Engineer: How does the starting antibody Fv sit on its target, a DUF2203 family protein from Marinobacter?

Target: MQTNSTQTELETGELLGIENELRELKNRISQLEERLSSIKGTGGPVTLNDGWKRIENWRTLEAEMDYESVERILGPAHRIDGGIVANWYYENGGRVIFYRGSVQRWEEPN

Starting design: VH: QVQLQQSGAELVRPGTSVKVSCKASGYTFTDYSIEWIKQRPGQGLEWIGVIDAGYDFINYNEKFRVKATLTADKSSSTAYMQLSSLTSDDSAVYFCARYDYDYWGQGTLVTVSA VL: DIVMTQAAPSVPVTPGESVSISCRSSKSVVQSYGINALFWFLQRPGQSPQVLIYRASDRFSGVPDRFSGSGSGTAFTLRISRVEAEDVGVYYCMQTRKKPYTFGSGTRLEIK

Predicted complex (target, then binder):
């Protein structure tokens, strides 16, 4: 079996690129784990993932916000019905309706 | 087989109203919104608004909020657009299209003439 | 409103050659997950518009691979390689990032 010097060098370069990217991803995961540990260690602030519990957060929603913006304000939905019109349901009865990935309307919790 | 069949051409006088229909077949009408688009002869496209009969919402381009009224009849799987107080600026071809823009009606020519 | 601009009102082309059509938006059309809310349509003479490209670069089912879309954010290009006679018509870009949804003014493809 014969290997060309050029072919081996290309394969080595590709592996180094993949290894560098993997190392960067592992570093990012470690940073996120450290952030998570810090949040839990301070007595568990819940406002980032529990924004849906505070009525004033629902009142900051605006039409045409994207998924990321709503998730930043309210936290992850408890049930998501996807499709042409996506519906995000929260345990307190709050609901956000999206059209084409942008807020169409919402229903505040009671 | 999905189809959006629009009502036929209209020749109407200024100051009157017209109602254009868009009958959907080949799919569940309430699963897709219907959007309406205006095209004046030899000119570009303007988005009029959207109606979703399944989730019961309507949005208008503010330019058309007074001019156009969107409705839908679930029992006949038909969307409607009424244009009021017609002027020559309303002379155009009007299309309905469903949400993915994968299917369009054939267009309805409205001509407003004294 | 997001203004969509197609600077070229028409482009003449010789059959078999390639052409590019540009579209710019006055604001970013990027949504969550990096998706560009941008469509390309072709309207052939006497017909309804038909979708060619969605998400700026995804070909709609049944669209020949000689049509390709590129760009992100505020600047987009539709490329048509090996232009055929059936490609004659007006090409529109459209954004669906924010209501009212808006179209470019159109670029007419004309065979020389």
């Amino acid at each position: 079996m014969q290997t060309n010097s050029t072919q081996t060098e290309l394969e080595t370069g590709e592996l180094l690129g993949i290894e560098n990217e993997l190392r960067e991803l592992k570093n990012r995961i470690s940073q996120l784990e450290e952030r998570l540990s810090s949040i839990k260690g301070t007595g568990g602030p819940v406002t980032l993932n529990d924004g849906w519990k505070r009525i004033e957060n629902w009142r900051t929603l605006e039409a045409e916000m994207d998924y990321e913006s709503v998730e930043r304000i309210l936290g992850p939905a408890h049930r998501i019905d996807g499709g042409i019109v996506a519906n995000w349901y929260y345990e307190n009865g709050g609901r956000v309706i999206f059209y084409r990935g942008s807020v169409q309307r919402w229903e505040e919790p009671n | 087989q999905v189809q959006l069949q629009q009502s036929g051409a209209e020749l109407v006088r200024p100051g009157t109203s017209v109602k254009v229909s868009c009958k959907a077949s080949g799919y569940t009408f309430t699963d897709y919104s219907i959007e309406w688009i205006k095209q004046r002869p030899g000119q570009g496209l303007e988005w009029i608004g959207v109606i979703d009969a399944g989730y019961d919402f309507i949005n208008y381009n503010e330019k058309f909020r007074v001019k156009a009224t969107l409705t839908a009849d679930k029992s006949s799987s038909t969307a409607y657009m009424q244009l009021s107080s017609l002027t020559s600026d309303d002379s155009a071809v009007y299309f309905c299209a469903r949400y993915d823009y994968d299917y369009w009606g054939q267009g309805t020519l409205v001509t407003v003439s004294a | 409103d997001i203004v969509m601009t197609q600077a070229a009102p028409s482009v003449p082309v010789t059959p078999g050659e390639s052409v590019s059509i540009s579209c710019r938006s006055s604001k970013s059309v990027v949504q969550s997950y990096g998706i560009n809310a941008l469509f390309w349509f072709l309207q052939r003479p006497g017909q309804s518009p038909q979708v060619l490209i969605y998400r700026a670069s995804d070909r709609f089912s049944g669209v020949p691979d000689r049509f390709s879309g590129s760009g992100s954010g505020t600047a987009f290009t539709l490329r048509i390689s090996r232009v055929e006679a059936e490609d004659v018509g007006v090409y529109y870009c459209m954004q669906t990032r924010k209501k009212p949804y808006t179209f470019g003014s159109g670029t007419r493809l004309e065979i020389k």

Analyst: All structures and binding effects here are computed, with none measured experimentally. Numbering is sequential along each chain, not by an antibody scheme.

The interface centres on target Y99 and R100. Heavy-chain E35 hydrogen-bonds to the first and forms a salt bridge with the second, while aromatic residues from both chains pack around them. On one side, heavy-chain CDR-H2 covers the target strands bearing V85, N87 and Q104. On the other, the light chain meets target E64 and D66 through E68.

Engineer: Could heavy-chain Y55Q boost binding?

Analyst: Yes, stronger binding is predicted. This CDR-H2 tyrosine packs against target V85 and N87 and hydrogen-bonds to N87 and, through its backbone, R105. Glutamine keeps only the V85 contact, but heavy-chain D100 gains a salt bridge with target R100, which may offset the losses. This variant becomes the working design.

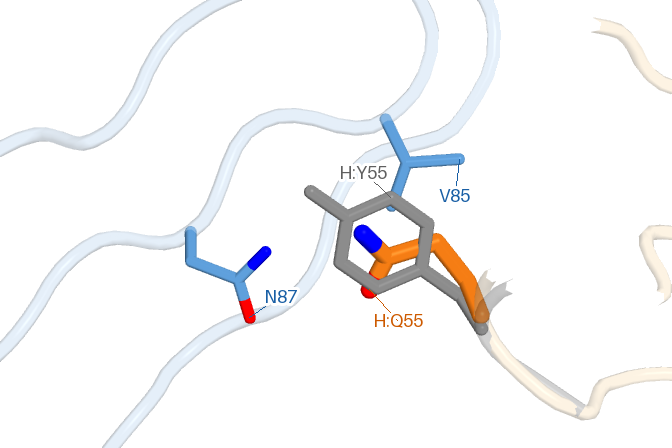
Heavy-chain Y55Q is shown near target V85 and N87, with the old side chain gray, the new one orange and target residues blue. Dashes in these pictures mark polar contacts in a single prediction; some don't hold up in repeat predictions, and the text doesn't count them.

Engineer: Is light-chain R55K expected to increase affinity?

Analyst: No, a decrease is expected. The CDR-L2 arginine has no lasting target contact, and lysine preserves its charge, yet the variant cannot be placed reliably. The contacts do not explain this.

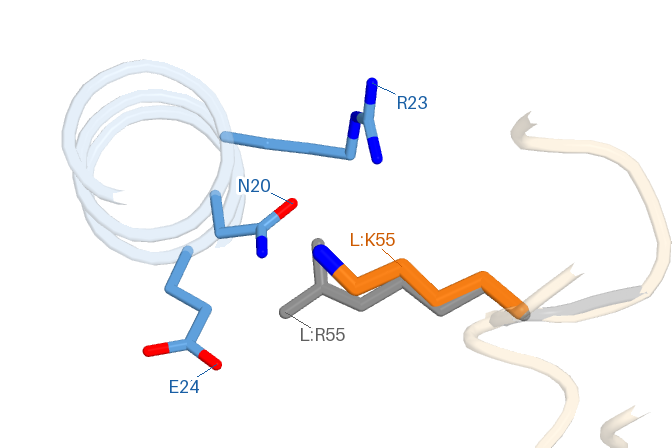
Light-chain R55K is shown with target N20, R23 and E24.

Engineer: How does predicted affinity change with light-chain Y33S?

Analyst: Predicted affinity falls sharply. In the working design, this CDR-L1 tyrosine only grazes target Y67 and E68, yet serine leaves the binding mode uncertain. The ring may help shape its loop.

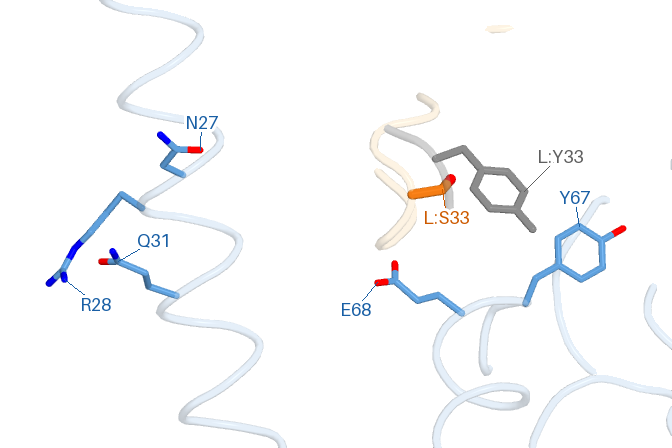
Light-chain Y33S is shown near target Y67 and E68.

Engineer: Could light-chain Y33K strengthen binding?

Analyst: No, much weaker binding is predicted, with no dependable pose. A long, positive side chain evidently cannot stand in for the ring either, despite the nearby acidic target E68.

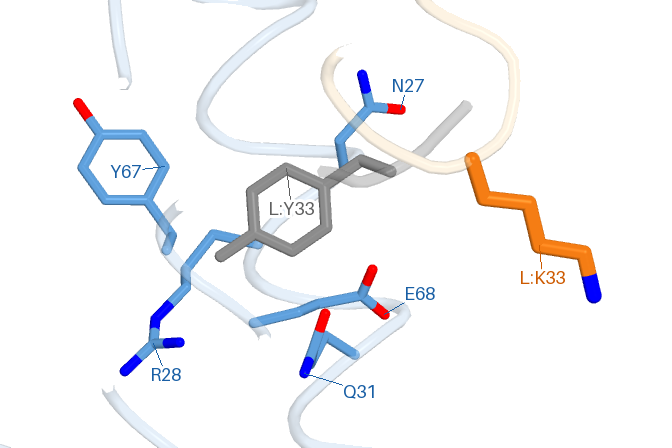
Light-chain Y33K appears beside target Y67 and E68.

Engineer: Is light-chain F39Y expected to raise affinity?

Analyst: No, a large decrease is expected. This CDR-L1 phenylalanine lightly touches target R100, and with tyrosine the pose becomes doubtful. The added hydroxyl may lack room or a hydrogen-bonding partner.

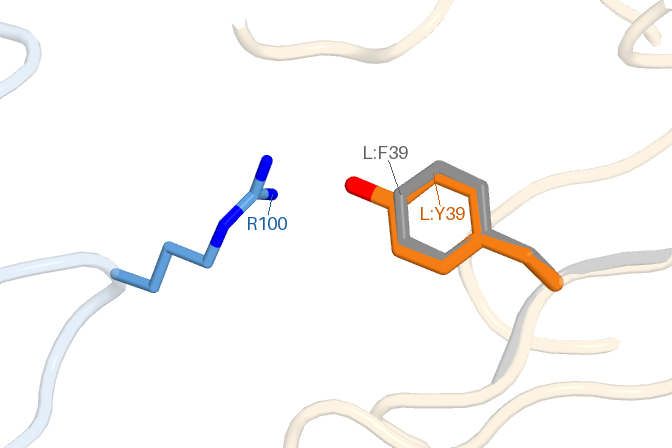
Light-chain F39Y is shown with target R100.

Engineer: Describe the effect of heavy-chain N59S together with heavy-chain Y99F.

Analyst: Predicted affinity drops steeply, and no reliable complex emerges. Heavy-chain N59 hydrogen-bonds to target Q104, while heavy-chain Y99, in CDR-H3, rests against target I84 and R100. Serine shortens one side chain and phenylalanine removes the other's hydroxyl, but their effects cannot be separated.

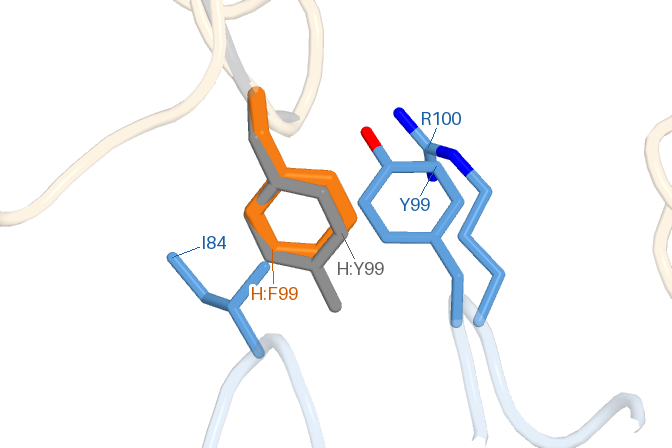
Heavy-chain Y99F is shown among target I84, Y99 and R100.

Engineer: Could heavy-chain N59W with light-chain Y33N improve binding?

Analyst: No, modelled binding is far weaker and the placement uncertain. Bulky tryptophan replaces a hydrogen-bonding partner of target Q104, and asparagine removes the ring near target Y67 and E68. The earlier light-chain Y33 variants suggest that losing the ring could suffice, leaving tryptophan's effect unknown.

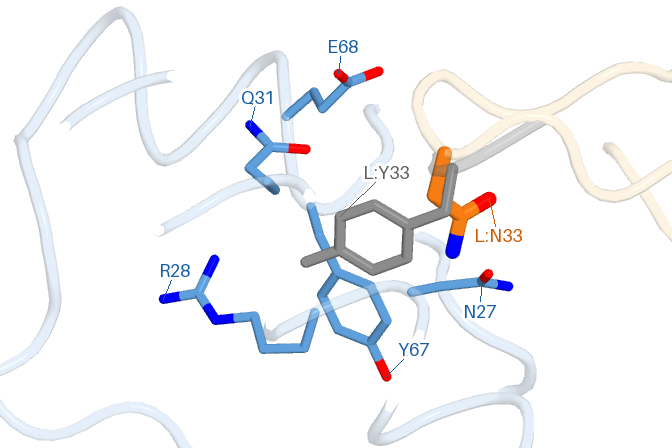
Light-chain Y33N appears near target Y67 and E68.

Engineer: Should we expect higher affinity from light-chain K99T?

Analyst: Yes, an increase is expected. The CDR-L3 lysine forms a salt bridge with target E64 and a hydrogen bond with Q104. Threonine instead packs against E64 and hydrogen-bonds to it through both backbone and side chain, so a close polar fit may matter more than charge. As the pose shifts, heavy-chain F57 gains contact with target R105, and heavy-chain Y32 leaves target I84. The replacement is kept.

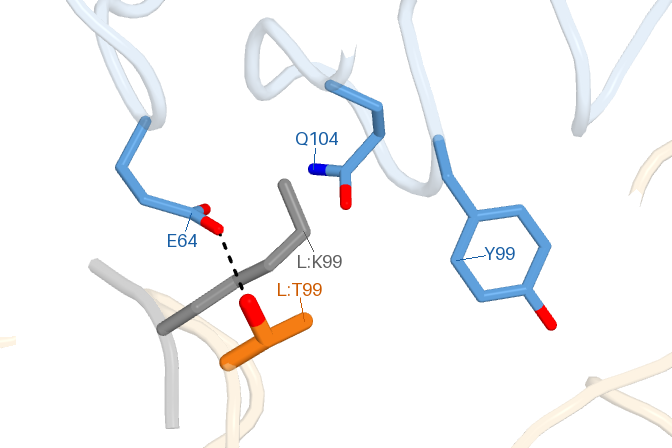
Light-chain K99T is shown with target E64, Y99 and Q104.

Engineer: What do heavy-chain D52H and D100R do together?

Analyst: Predicted affinity falls. In CDR-H2, histidine extends aspartate's packing on target V85 to I84, and the binder moves. Heavy-chain position 100 only brushes target R100 either way, but arginine there brings like charges together. That may outweigh the added packing, though neither replacement is isolated.

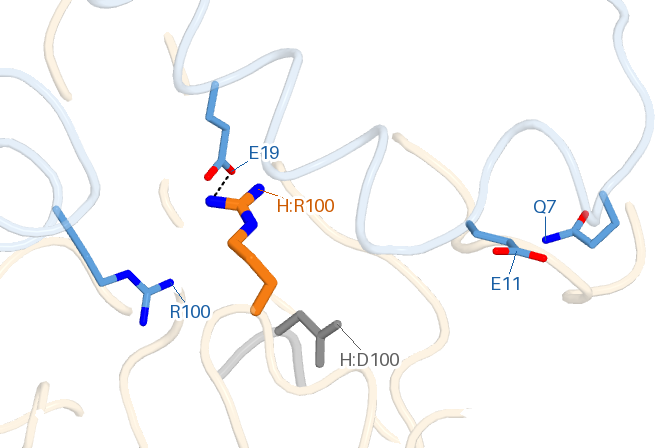
Heavy-chain D100R is shown with target Q7, E11, E19 and R100.

Engineer: Could heavy-chain Y99R boost binding?

Analyst: No, it is predicted to reduce binding greatly. The tyrosine now packs against target I84 while its backbone hydrogen-bonds to target R100. Arginine yields no trustworthy pose, plausibly because its charge suits neither a hydrophobic neighbour nor another arginine.

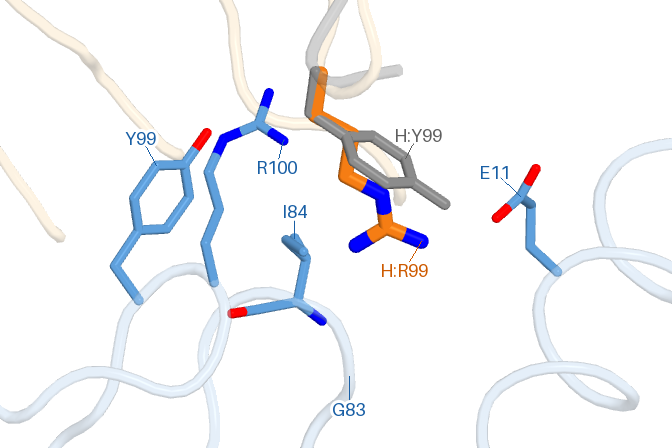
Heavy-chain Y99R appears among target I84, Y99 and R100.

Engineer: Is heavy-chain Y27D expected to increase affinity?

Analyst: No, essentially no change is expected. Neither residue at this CDR-H1 position holds a target contact. The pose nevertheless shifts: light-chain Y33 reaches target E19, while hydrogen bonds disappear from heavy-chain S33 to target Y99 and from light-chain S32 to target D66 and Y67. The working design stays as it is.

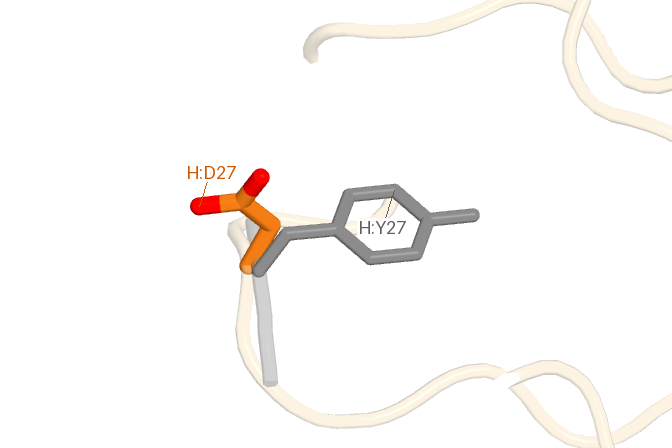
Heavy-chain Y27D is shown with no target residue close enough to draw.

Engineer: Describe the change from light-chain S32K with light-chain T99L.

Analyst: Predicted affinity falls a long way, and the pose is unresolved. The CDR-L1 serine hydrogen-bonds to target D66 and the backbone of Y67 and E68, where lysine may be too long. Leucine lacks the hydroxyl that threonine offers target E64. Either or both could be responsible.

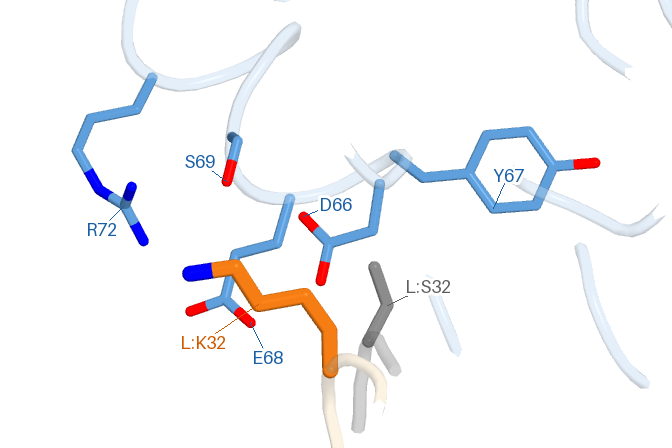
Light-chain S32K is shown beside target D66, Y67 and E68.

Engineer: Could heavy-chain Y99L tighten binding?

Analyst: No, computed binding is much weaker. Leucine still touches target I84, but the pose moves and the backbone hydrogen bond to target R100 is lost. Hydrophobicity alone seems insufficient, and tyrosine's shape may help position CDR-H3.

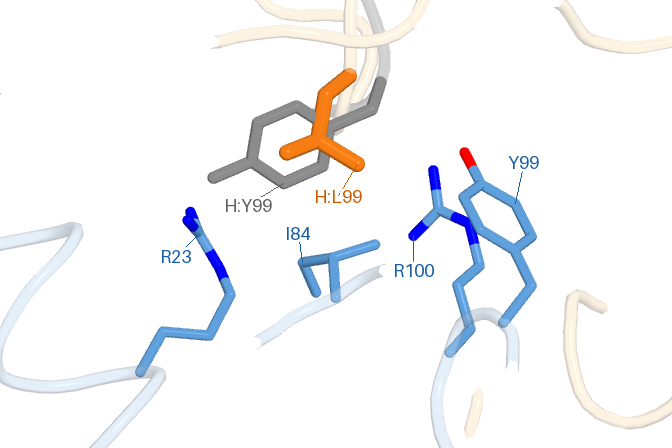
Heavy-chain Y99L is shown near target I84, Y99 and R100.

Engineer: Are light-chain S32K and T96E together expected to raise affinity?

Analyst: No, a large decrease is expected, without a credible pose. Lysine again replaces the serine that bonds to target D66 through E68. In CDR-L3, threonine packs against target R100, and glutamate could in principle pair with that arginine, but any benefit is hidden in this combination.

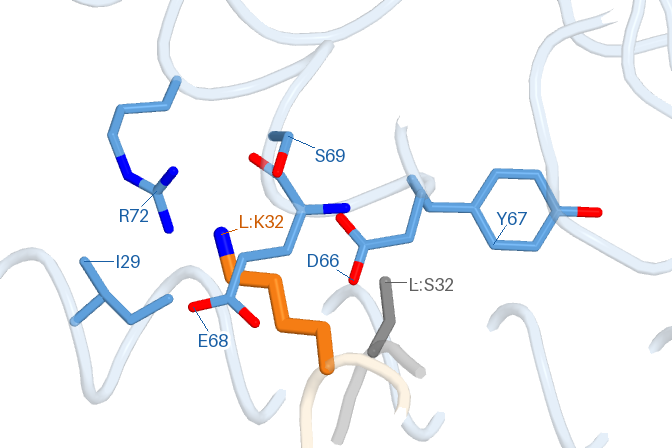
Light-chain S32K appears with target D66, Y67, E68 and R72.

Engineer: How does affinity respond to heavy-chain N59L with light-chain K98N?

Analyst: Predicted affinity rises. Leucine trades the hydrogen bond to target Q104 for packing against it, while light-chain position 98 keeps touching target E64 without its positive charge. The Q104 surface apparently accepts a nonpolar partner, but the pose also shifts, and neither replacement can take sole credit. Both enter the working design.

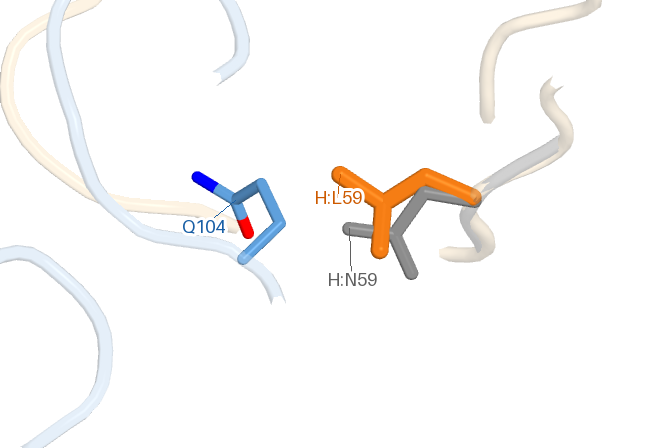
Heavy-chain N59L is shown beside target Q104.

Engineer: Could heavy-chain D52L with light-chain S32N boost binding?

Analyst: Yes, a gain is predicted. Aspartate contacts only target V85, whereas leucine covers both I84 and V85, a natural match for that hydrophobic pair. Serine at this stage hydrogen-bonds to the target backbone at Y67 and E68; asparagine bonds to it at Y67 and G101 and packs against Y67.

Elsewhere, heavy-chain Q55 and light-chain Q31 gain hydrogen bonds to the target backbone at V85 and G101 respectively, and heavy-chain Y99 settles against target Y99. Both replacements are carried forward, their separate contributions unknown.

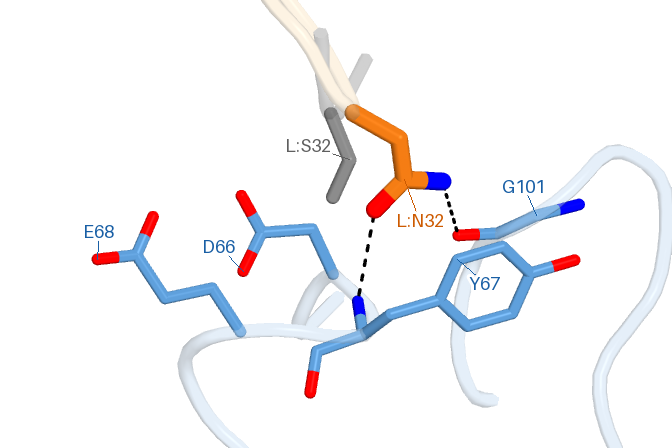
Light-chain S32N is shown with target D66, Y67, E68 and G101.

Engineer: Is heavy-chain L52V with light-chain Q31G expected to increase affinity?

Analyst: No, a steep decrease is expected. The shorter valine retains target V85 but loses I84. Glycine gives up glutamine's hydrogen bonds to target S102 and the backbone of R100 and G101, and may loosen CDR-L1. In the altered pose, light-chain T99 gains a hydrogen bond to target Q104, but heavy-chain S33 stops packing against target Y99. Both replacements plausibly contribute.

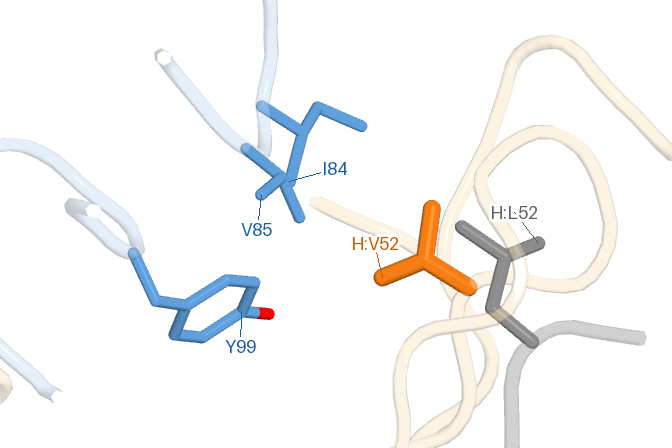
Heavy-chain L52V is shown near target I84, V85 and Y99.

Engineer: Describe the effect of heavy-chain Y101R with light-chain N32L.

Analyst: Predicted affinity falls sharply, and the binder has no well-defined placement. The CDR-H3 tyrosine packs against and hydrogen-bonds to target R100, which arginine may repel. Leucine cannot reproduce asparagine's side-chain hydrogen bonds to the target backbone at Y67 and G101. Either could account for the loss.

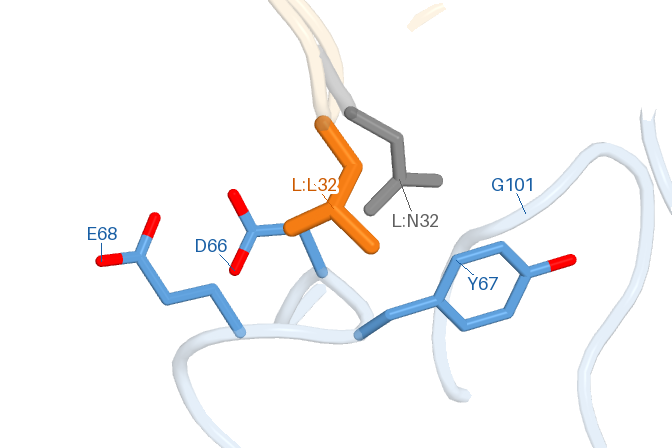
Light-chain N32L appears beside target D66, Y67, E68 and G101.

Engineer: Which design is best overall?

Analyst: It combines heavy-chain D52L, Y55Q and N59L with light-chain S32N, K98N and K99T. It is predicted to bind far better than the start, and its interface is modelled with confidence.

Final design: VH: QVQLQQSGAELVRPGTSVKVSCKASGYTFTDYSIEWIKQRPGQGLEWIGVILAGQDFILYNEKFRVKATLTADKSSSTAYMQLSSLTSDDSAVYFCARYDYDYWGQGTLVTVSA VL: DIVMTQAAPSVPVTPGESVSISCRSSKSVVQNYGINALFWFLQRPGQSPQVLIYRASDRFSGVPDRFSGSGSGTAFTLRISRVEAEDVGVYYCMQTRNTPYTFGSGTRLEIK

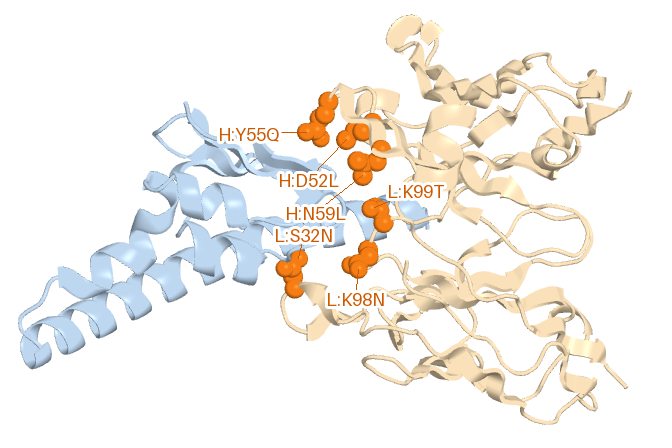
The final complex is shown with the target pale blue, the binder pale orange and side chains that differ from the start as orange spheres.

Engineer: What does this target want from a binder?

Analyst: The predictions favor an aromatic enclosure for target Y99 and R100, built from heavy-chain F57, Y99 and Y101 and light-chain Y101, with heavy-chain S33 and acidic E35 as polar partners. Alongside it, they favor leucines at heavy-chain 52 and 59, against target I84, V85 and Q104, and glutamine over tyrosine at heavy-chain 55.

From the light chain, they favor neutral polar side chains: Q31 and N32 for the target's exposed backbone, and N98 and T99 beside target E64. Among the kept replacements, only heavy-chain Y55Q and light-chain K99T have individual support.

They disfavor replacing heavy-chain Y99 or light-chain Y33, F39 and R55, although those light-chain residues make little or no target contact. Paired variants also caution, less directly, against positive charge near target R100, lysine or leucine at light-chain 32, and trimming heavy-chain L52 or light-chain Q31.